The target is Zinc finger BED domain-containing protein 4, from Endopterygota, possibly a single domain of it.

Target sequence: MSHTLQLVIKDALFSEERHEIVIKTCRKIVGHFKRSEQASRKLIECQKQCGIPTHSLIQDVEVRWNSTYNMLERLLEQKTAVNLYSVEHDRIDTLSSSDWELMKNLTQVLKFFYEATLDLSFDNACISIVIPLIALLNRKLQFRDENESEVMRSMKTKLHESMNRRFAYVQGHAALITSTLLDPRFKKHIFEF

Starting minibinder sequence: YIREIFKDFFDFIIKIIKRKGINDKEIYKDLKSIYKKFEKASDDEIYYLYEFLLDVWEEAIEA

All structures and binding outcomes described here were computed rather than measured.

## Step 1: Tyr48Lys

Tyr48Lys, in the binder's third helix, increased predicted affinity. The tyrosine had rested against the target's Thr180, whereas the lysine found no lasting partner, so the contacts did not explain the gain. This variant became the parent sequence.

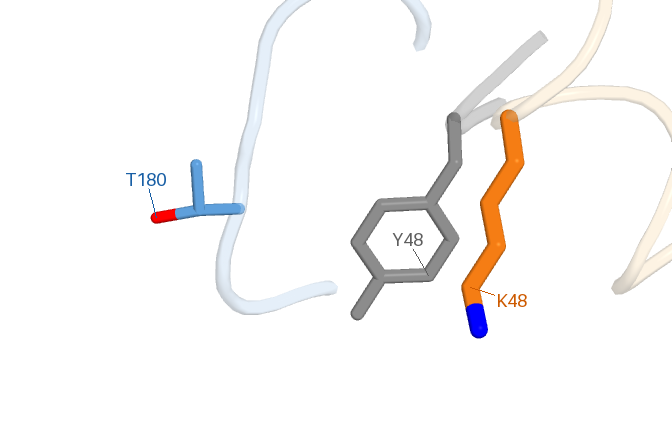
Tyr48Lys beside the target's Thr180, with the old side chain in gray, the new one in orange and target residues in blue. Only one of the repeated predictions is pictured each time, with dashes for its possible hydrogen bonds; only those that persist from model to model count as bonds in the text.

## Step 2: Trp57Tyr/Glu62Asp

With Trp57Tyr/Glu62Asp, also in helix 3, predicted affinity decreased. Tyr57 preserved the tryptophan's hydrogen bond to the target's Asp119 and its contacts with Leu133 and Leu136, but no longer packed against Asp119. The shorter Asp62 gave up the target's Phe112 and Lys140 for a salt bridge with Lys111. Either substitution could have been responsible, and neither was kept.

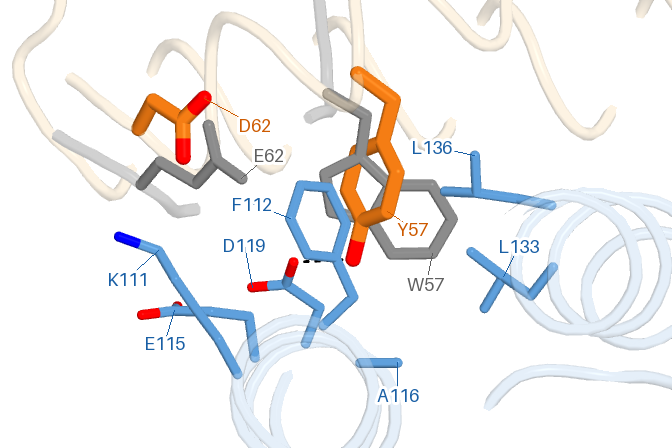
Trp57Tyr/Glu62Asp with target residues including Lys111, Phe112, Asp119, Leu133 and Leu136.

## Step 3: Asp44Leu

Predicted affinity decreased with Asp44Leu. This helix 3 aspartate had formed a salt bridge with the target's Lys187, which an uncharged leucine could not replace. The binder's Lys15 also lost its bridge to the target's Asp123. The missing charge pairs plausibly accounted for the decline, and Asp44 stayed.

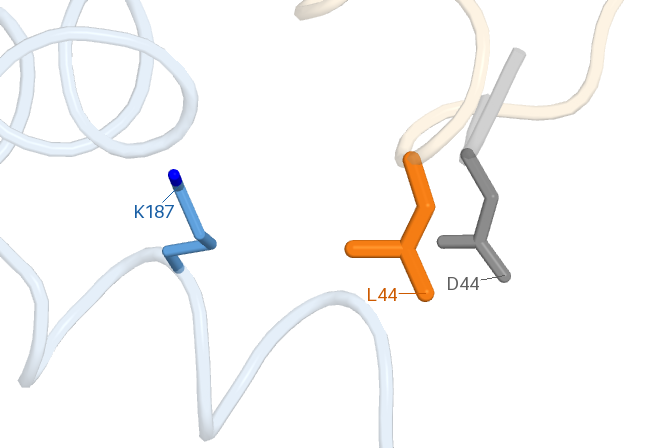
Asp44Leu and the target's Lys187.

## Step 4: Ile5Asp/Ala60Val

The pair Ile5Asp/Ala60Val increased predicted affinity. In helix 1, Asp5 lay against the target's Ser128 just as the isoleucine had, while position 60 in helix 3 had no consistent target contact before or after. An aspartate may suit a polar neighbor like serine, but no new hydrogen bond appeared, and the cause of the gain remained unclear. Both substitutions entered the parent sequence.

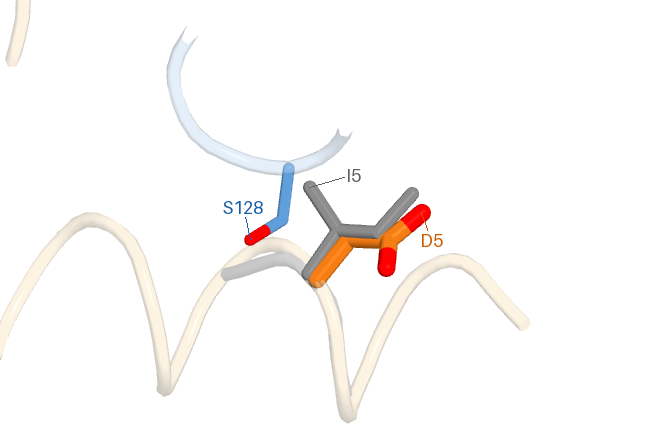
Ile5Asp near the target's Ser128, with the old binder laid onto the new pose.

## Step 5: Phe12Tyr/Tyr47Leu

Phe12Tyr/Tyr47Leu brought a large decrease in predicted affinity. In the parent, Phe12 of helix 1 had lain against the target's Asp119, Asp123 and Ile129, and Tyr47 of helix 3 against its Leu176. The variant could not be placed on the target with confidence, so the effects of adding a hydroxyl at one site and removing a ring at the other could not be separated. It was discarded.

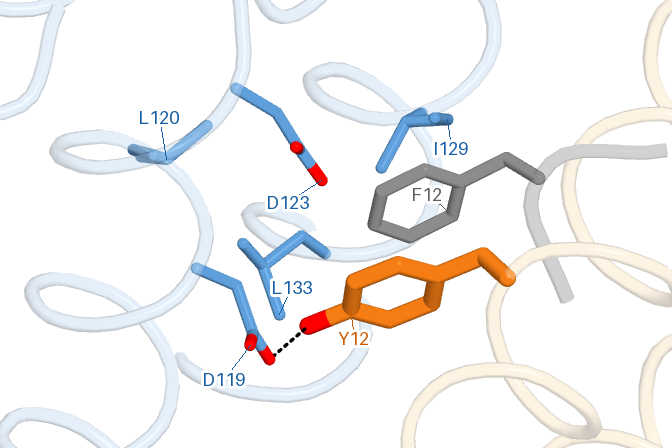
Phe12Tyr with the target's Asp119, Leu120, Asp123, Ile129 and Leu133.

## Step 6: Tyr47Lys

On its own, Tyr47Lys decreased predicted affinity sharply. The lysine did not take over the tyrosine's contact with the target's Leu176, and the binder's Leu54 also came away from the target's Leu136. A flexible, charged side chain was probably a poor substitute for a broad ring against this nonpolar surface. Tyr47 was retained.

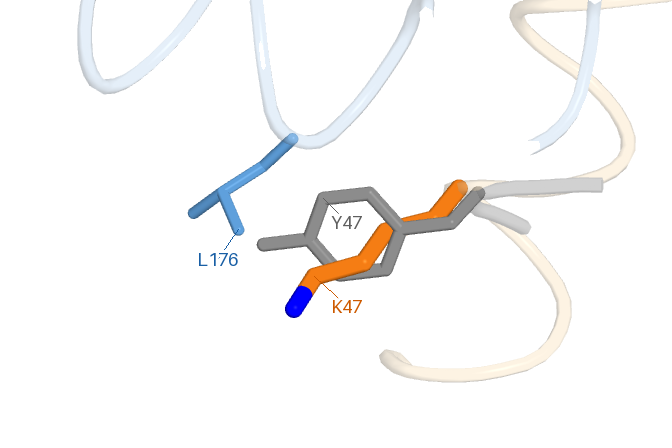
Tyr47Lys and the target's Leu176.

## Step 7: Ile61Val

Ile61Val, near the end of helix 3, produced a steep decrease in predicted affinity. Ile61 had fitted against the target's Phe112, Glu115 and Ala116. Valine, one carbon smaller, lost Ala116 and picked up Lys111, including a backbone hydrogen bond.

The binder shifted as well, pulling its Tyr50 off the target's Ile177 and its Leu54 off Pro132. In this parent, the damage may have come more from that repositioning than from the missing carbon itself. The substitution was dropped.

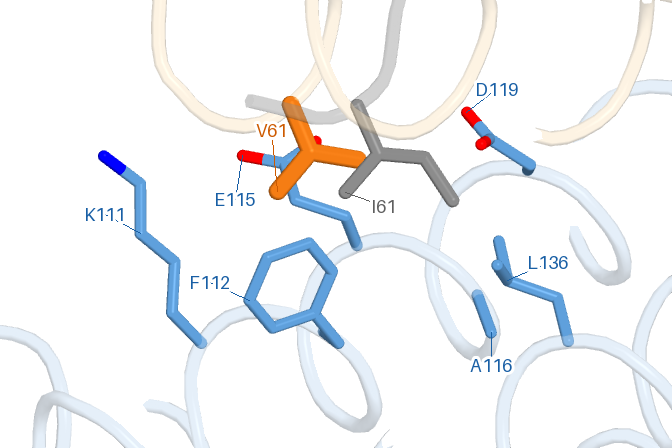
Ile61Val among target residues including Lys111, Phe112, Glu115 and Ala116.

## Step 8: Asp55Asn/Trp57Met

Predicted affinity increased with Asp55Asn/Trp57Met, both in helix 3. Asn55 replaced a salt bridge to the target's Arg139 with a hydrogen bond. Met57 still touched the target's Leu136 but gave up the tryptophan's contact with Leu133 and hydrogen bond to Asp119.

The binder settled into a different position, where its Lys15 and Arg19 hydrogen-bonded to the backbone of the target's Asp119 and Glu115, respectively. A slimmer, more flexible residue at 57 may have allowed this, although neither substitution was tested alone. Both were carried forward.

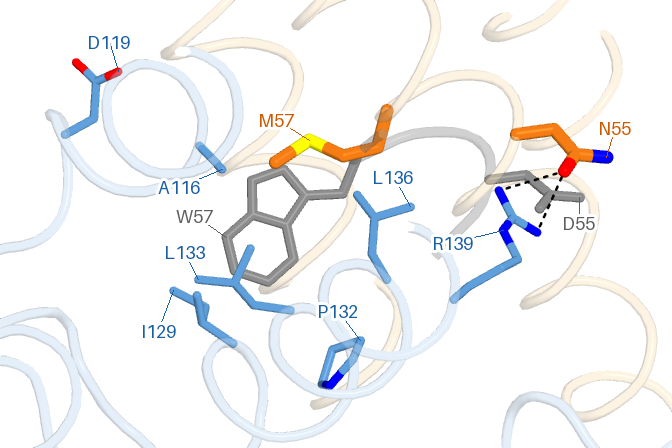
Asp55Asn/Trp57Met with target residues including Asp119, Leu133, Leu136 and Arg139.

## Step 9: Ile2Phe

Ile2Phe, at the start of helix 1, decreased predicted affinity. Neither side chain made sustained contact with the target, leaving no evident explanation at the interface. The parent sequence kept its isoleucine.

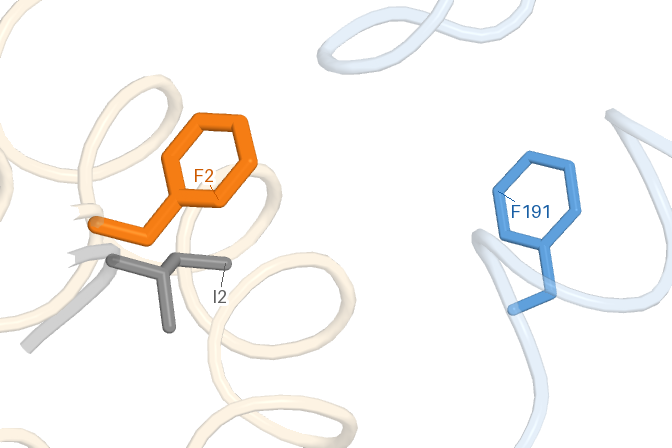
Ile2Phe and the target's Phe191.

## Step 10: Ile2Leu/Phe12Tyr

Ile2Leu/Phe12Tyr left predicted affinity essentially unchanged. Leu2 stayed clear of the target. Tyr12 kept the phenylalanine's contacts with the target's Leu120 and Ile129, exchanged Asp119 for Leu133, and hydrogen-bonded to the backbone of Ser121. As the binder moved, however, its Lys15 and Ile16 lost hold of Asp119, so gains and losses may have cancelled.

The pair was not adopted, but it showed that tyrosine could be accommodated at position 12, at least in this background.

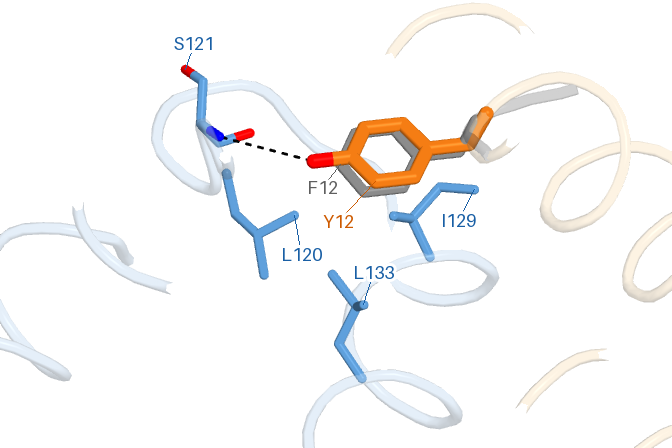
Phe12Tyr with the target's Leu120, Ser121, Ile129 and Leu133, the old binder laid onto the new pose.

## Step 11: Ile16Val/Ile61Val

Predicted affinity held about level with Ile16Val/Ile61Val. Each valine kept the isoleucine's target partners: Asp119 for position 16 in helix 1, and Phe112, Glu115 and Ala116 for position 61. Unlike in step 7, Val61 came without a shift in pose, suggesting that its cost depended on the surrounding sequence, which now included Val16, Asn55 and Met57. The parent sequence stayed as it was.

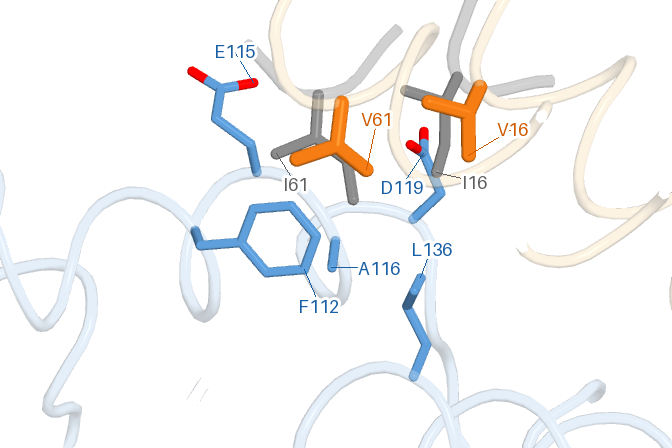
Ile16Val/Ile61Val with the target's Phe112, Glu115, Ala116, Asp119 and Leu136.

## Step 12: Phe12Pro/Tyr50Trp

After Phe12Pro/Tyr50Trp, predicted affinity decreased greatly, and no reliable bound arrangement emerged. Proline removed the ring that had covered the target's Asp119, Leu120 and Ile129, and, lacking a backbone amide hydrogen, it may have distorted helix 1. Tryptophan added bulk in helix 3, where Tyr50 had met the target's Pro132. Either could have upset the fit, and both were rejected.

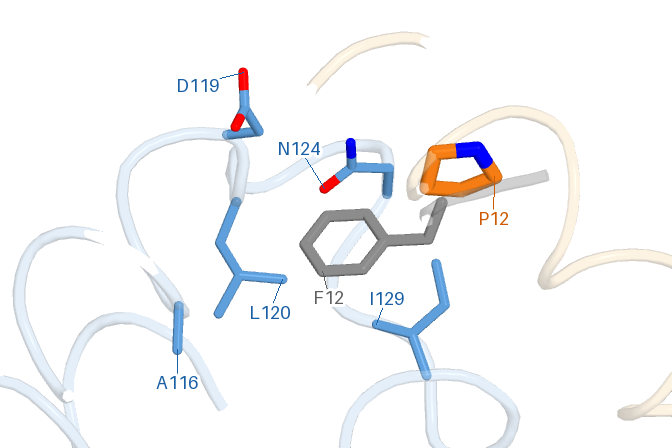
Phe12Pro near target residues including Asp119, Leu120 and Ile129, with the variant laid onto the earlier design's pose.

## Step 13: Lys15Asn/Tyr47Leu

The combination Lys15Asn/Tyr47Leu decreased predicted affinity. Lys15 in helix 1 had lain along the target's Asp119 and hydrogen-bonded to its backbone, and the shorter asparagine did neither. Tyr47, which in this parent leaned on the target's Ile190, became a leucine that only grazed Leu181. The pair was set aside. Every replacement of Tyr47 had now accompanied a decrease, hinting that the ring mattered, though only the lysine had been tested alone.

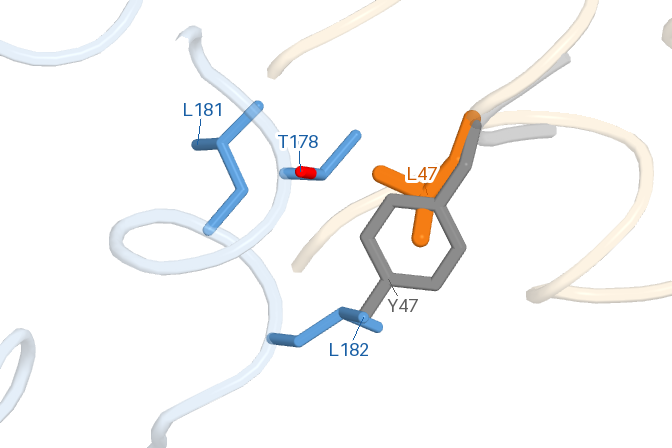
Tyr47Leu with the target's Thr178, Leu181 and Leu182, the old binder laid onto the new pose.

## Step 14: Asp5Met/Tyr50His

Asp5Met/Tyr50His led to a marked decrease in predicted affinity. Met5 reached beyond the target's Ser128 to Pro132 and Ile177, while His50 touched Ile177 instead of the tyrosine's partner, Pro132. The smaller, more polar histidine may have covered this nonpolar patch less well, or the methionine may have crowded it. The wider reach at position 5 did not rescue the variant, and it was not kept.

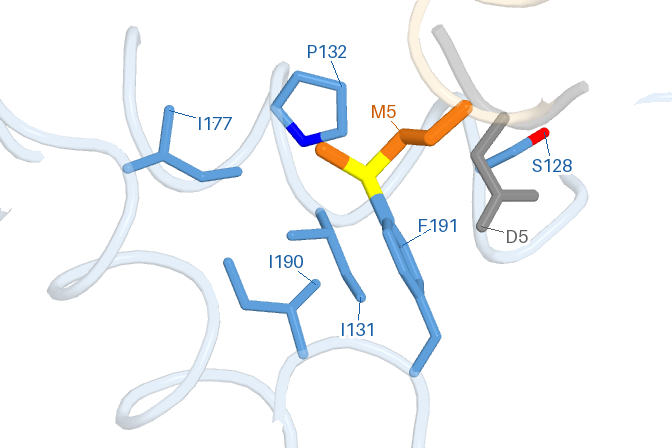
Asp5Met with target residues including Ser128, Pro132 and Ile177.

## Step 15: Arg19Tyr

Arg19Tyr made little difference to predicted affinity. This helix 1 arginine had formed salt bridges with the target's Glu115 and Asp119, hydrogen-bonded to the Glu115 backbone and touched Leu118. Tyrosine instead lay against the target's Phe122. In the shifted pose, the binder's Ile16 also reached Phe122, and its Phe9 and Phe12 met the target's Leu133. Nonpolar packing apparently made up for the lost polar interactions. Arg19 remained in the parent sequence.

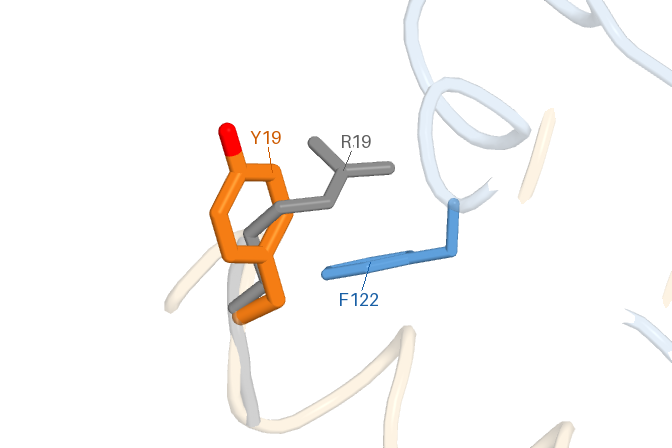
Arg19Tyr and the target's Phe122, with the old binder laid onto the new pose.

## Step 16: Asp5Leu/Phe12Gln

Predicted affinity decreased substantially with Asp5Leu/Phe12Gln. Leu5 still touched the target's Ser128, while Gln12 kept Ile129 but traded Asp119 and Leu120 for Cys126. The binder moved, breaking the hydrogen bonds from its Asp8 to Ser128 and from its Lys15 to the Asp119 backbone. A polar amide probably filled the space beside Leu120 less well than an aromatic ring, although Leu5 may have contributed. Neither substitution was kept.

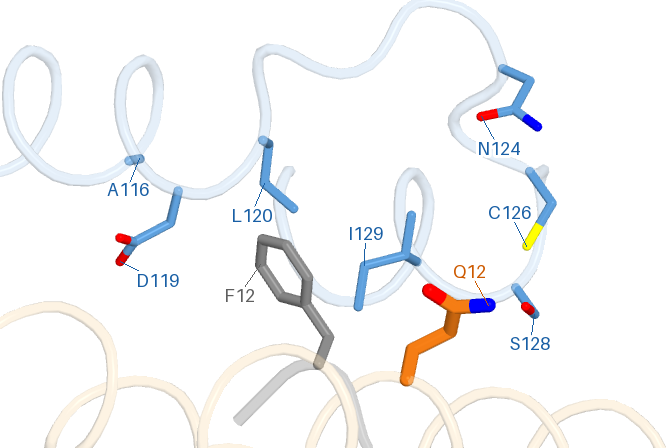
Phe12Gln with target residues including Asp119, Leu120, Cys126, Ser128 and Ile129.

## The resulting design

The best design was the parent sequence from step 8, carrying Ile5Asp/Tyr48Lys/Asp55Asn/Trp57Met/Ala60Val. Its predicted affinity was far higher than that of the starting binder, and its interface was modelled with confidence.

Final sequence: YIREDFKDFFDFIIKIIKRKGINDKEIYKDLKSIYKKFEKASDDEIYKLYEFLLNVMEEVIEA

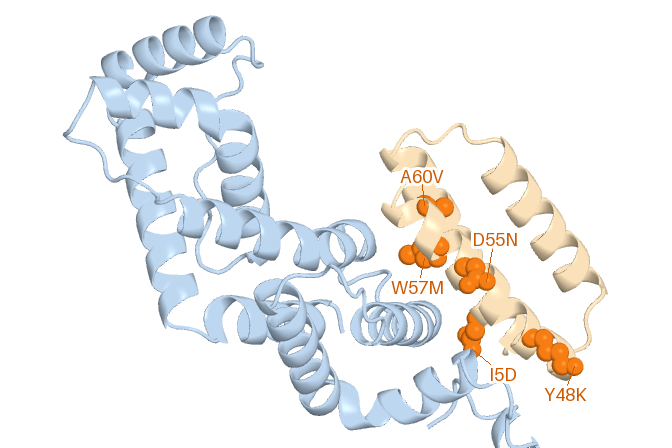
The whole final complex, with the target in pale blue, the binder in pale orange and side chains that differ from the start as orange spheres.

## What this target wants from a binder

The predictions favored a nonpolar center spread over helices 1 and 3. An aromatic ring at binder position 12 covered the target's Leu120 and Ile129, while Phe9, Tyr50, Leu54 and Met57 met the patch formed by its Pro132 and Leu136. Tyr47 rested on the target's Ile190, and Ile61 on its Phe112, Glu115 and Ala116. Valine at 61 was tolerated in only one of two backgrounds.

Around that center, the favored design matched the target's polar groups. The binder's Lys15, Arg19 and Lys20 faced the acidic stretch at Glu115 and Asp119, though tyrosine served about equally at 19. Its Asn55, Glu58 and Glu62 faced the target's basic Arg139 and Lys140, and its Asp5 and Asp8 lay by Ser128.

The predictions argued most directly against lysine at 47, leucine in place of the acidic Asp44, and phenylalanine at 2. Non-aromatic residues at 12, replacements for Tyr50 and a return to nonpolar residues at 5 also fared badly, but only in paired substitutions. Extra contact at a single position was a poor guide, since the gains in predicted affinity included a tyrosine and a tryptophan giving way to slimmer residues that touched less of the target.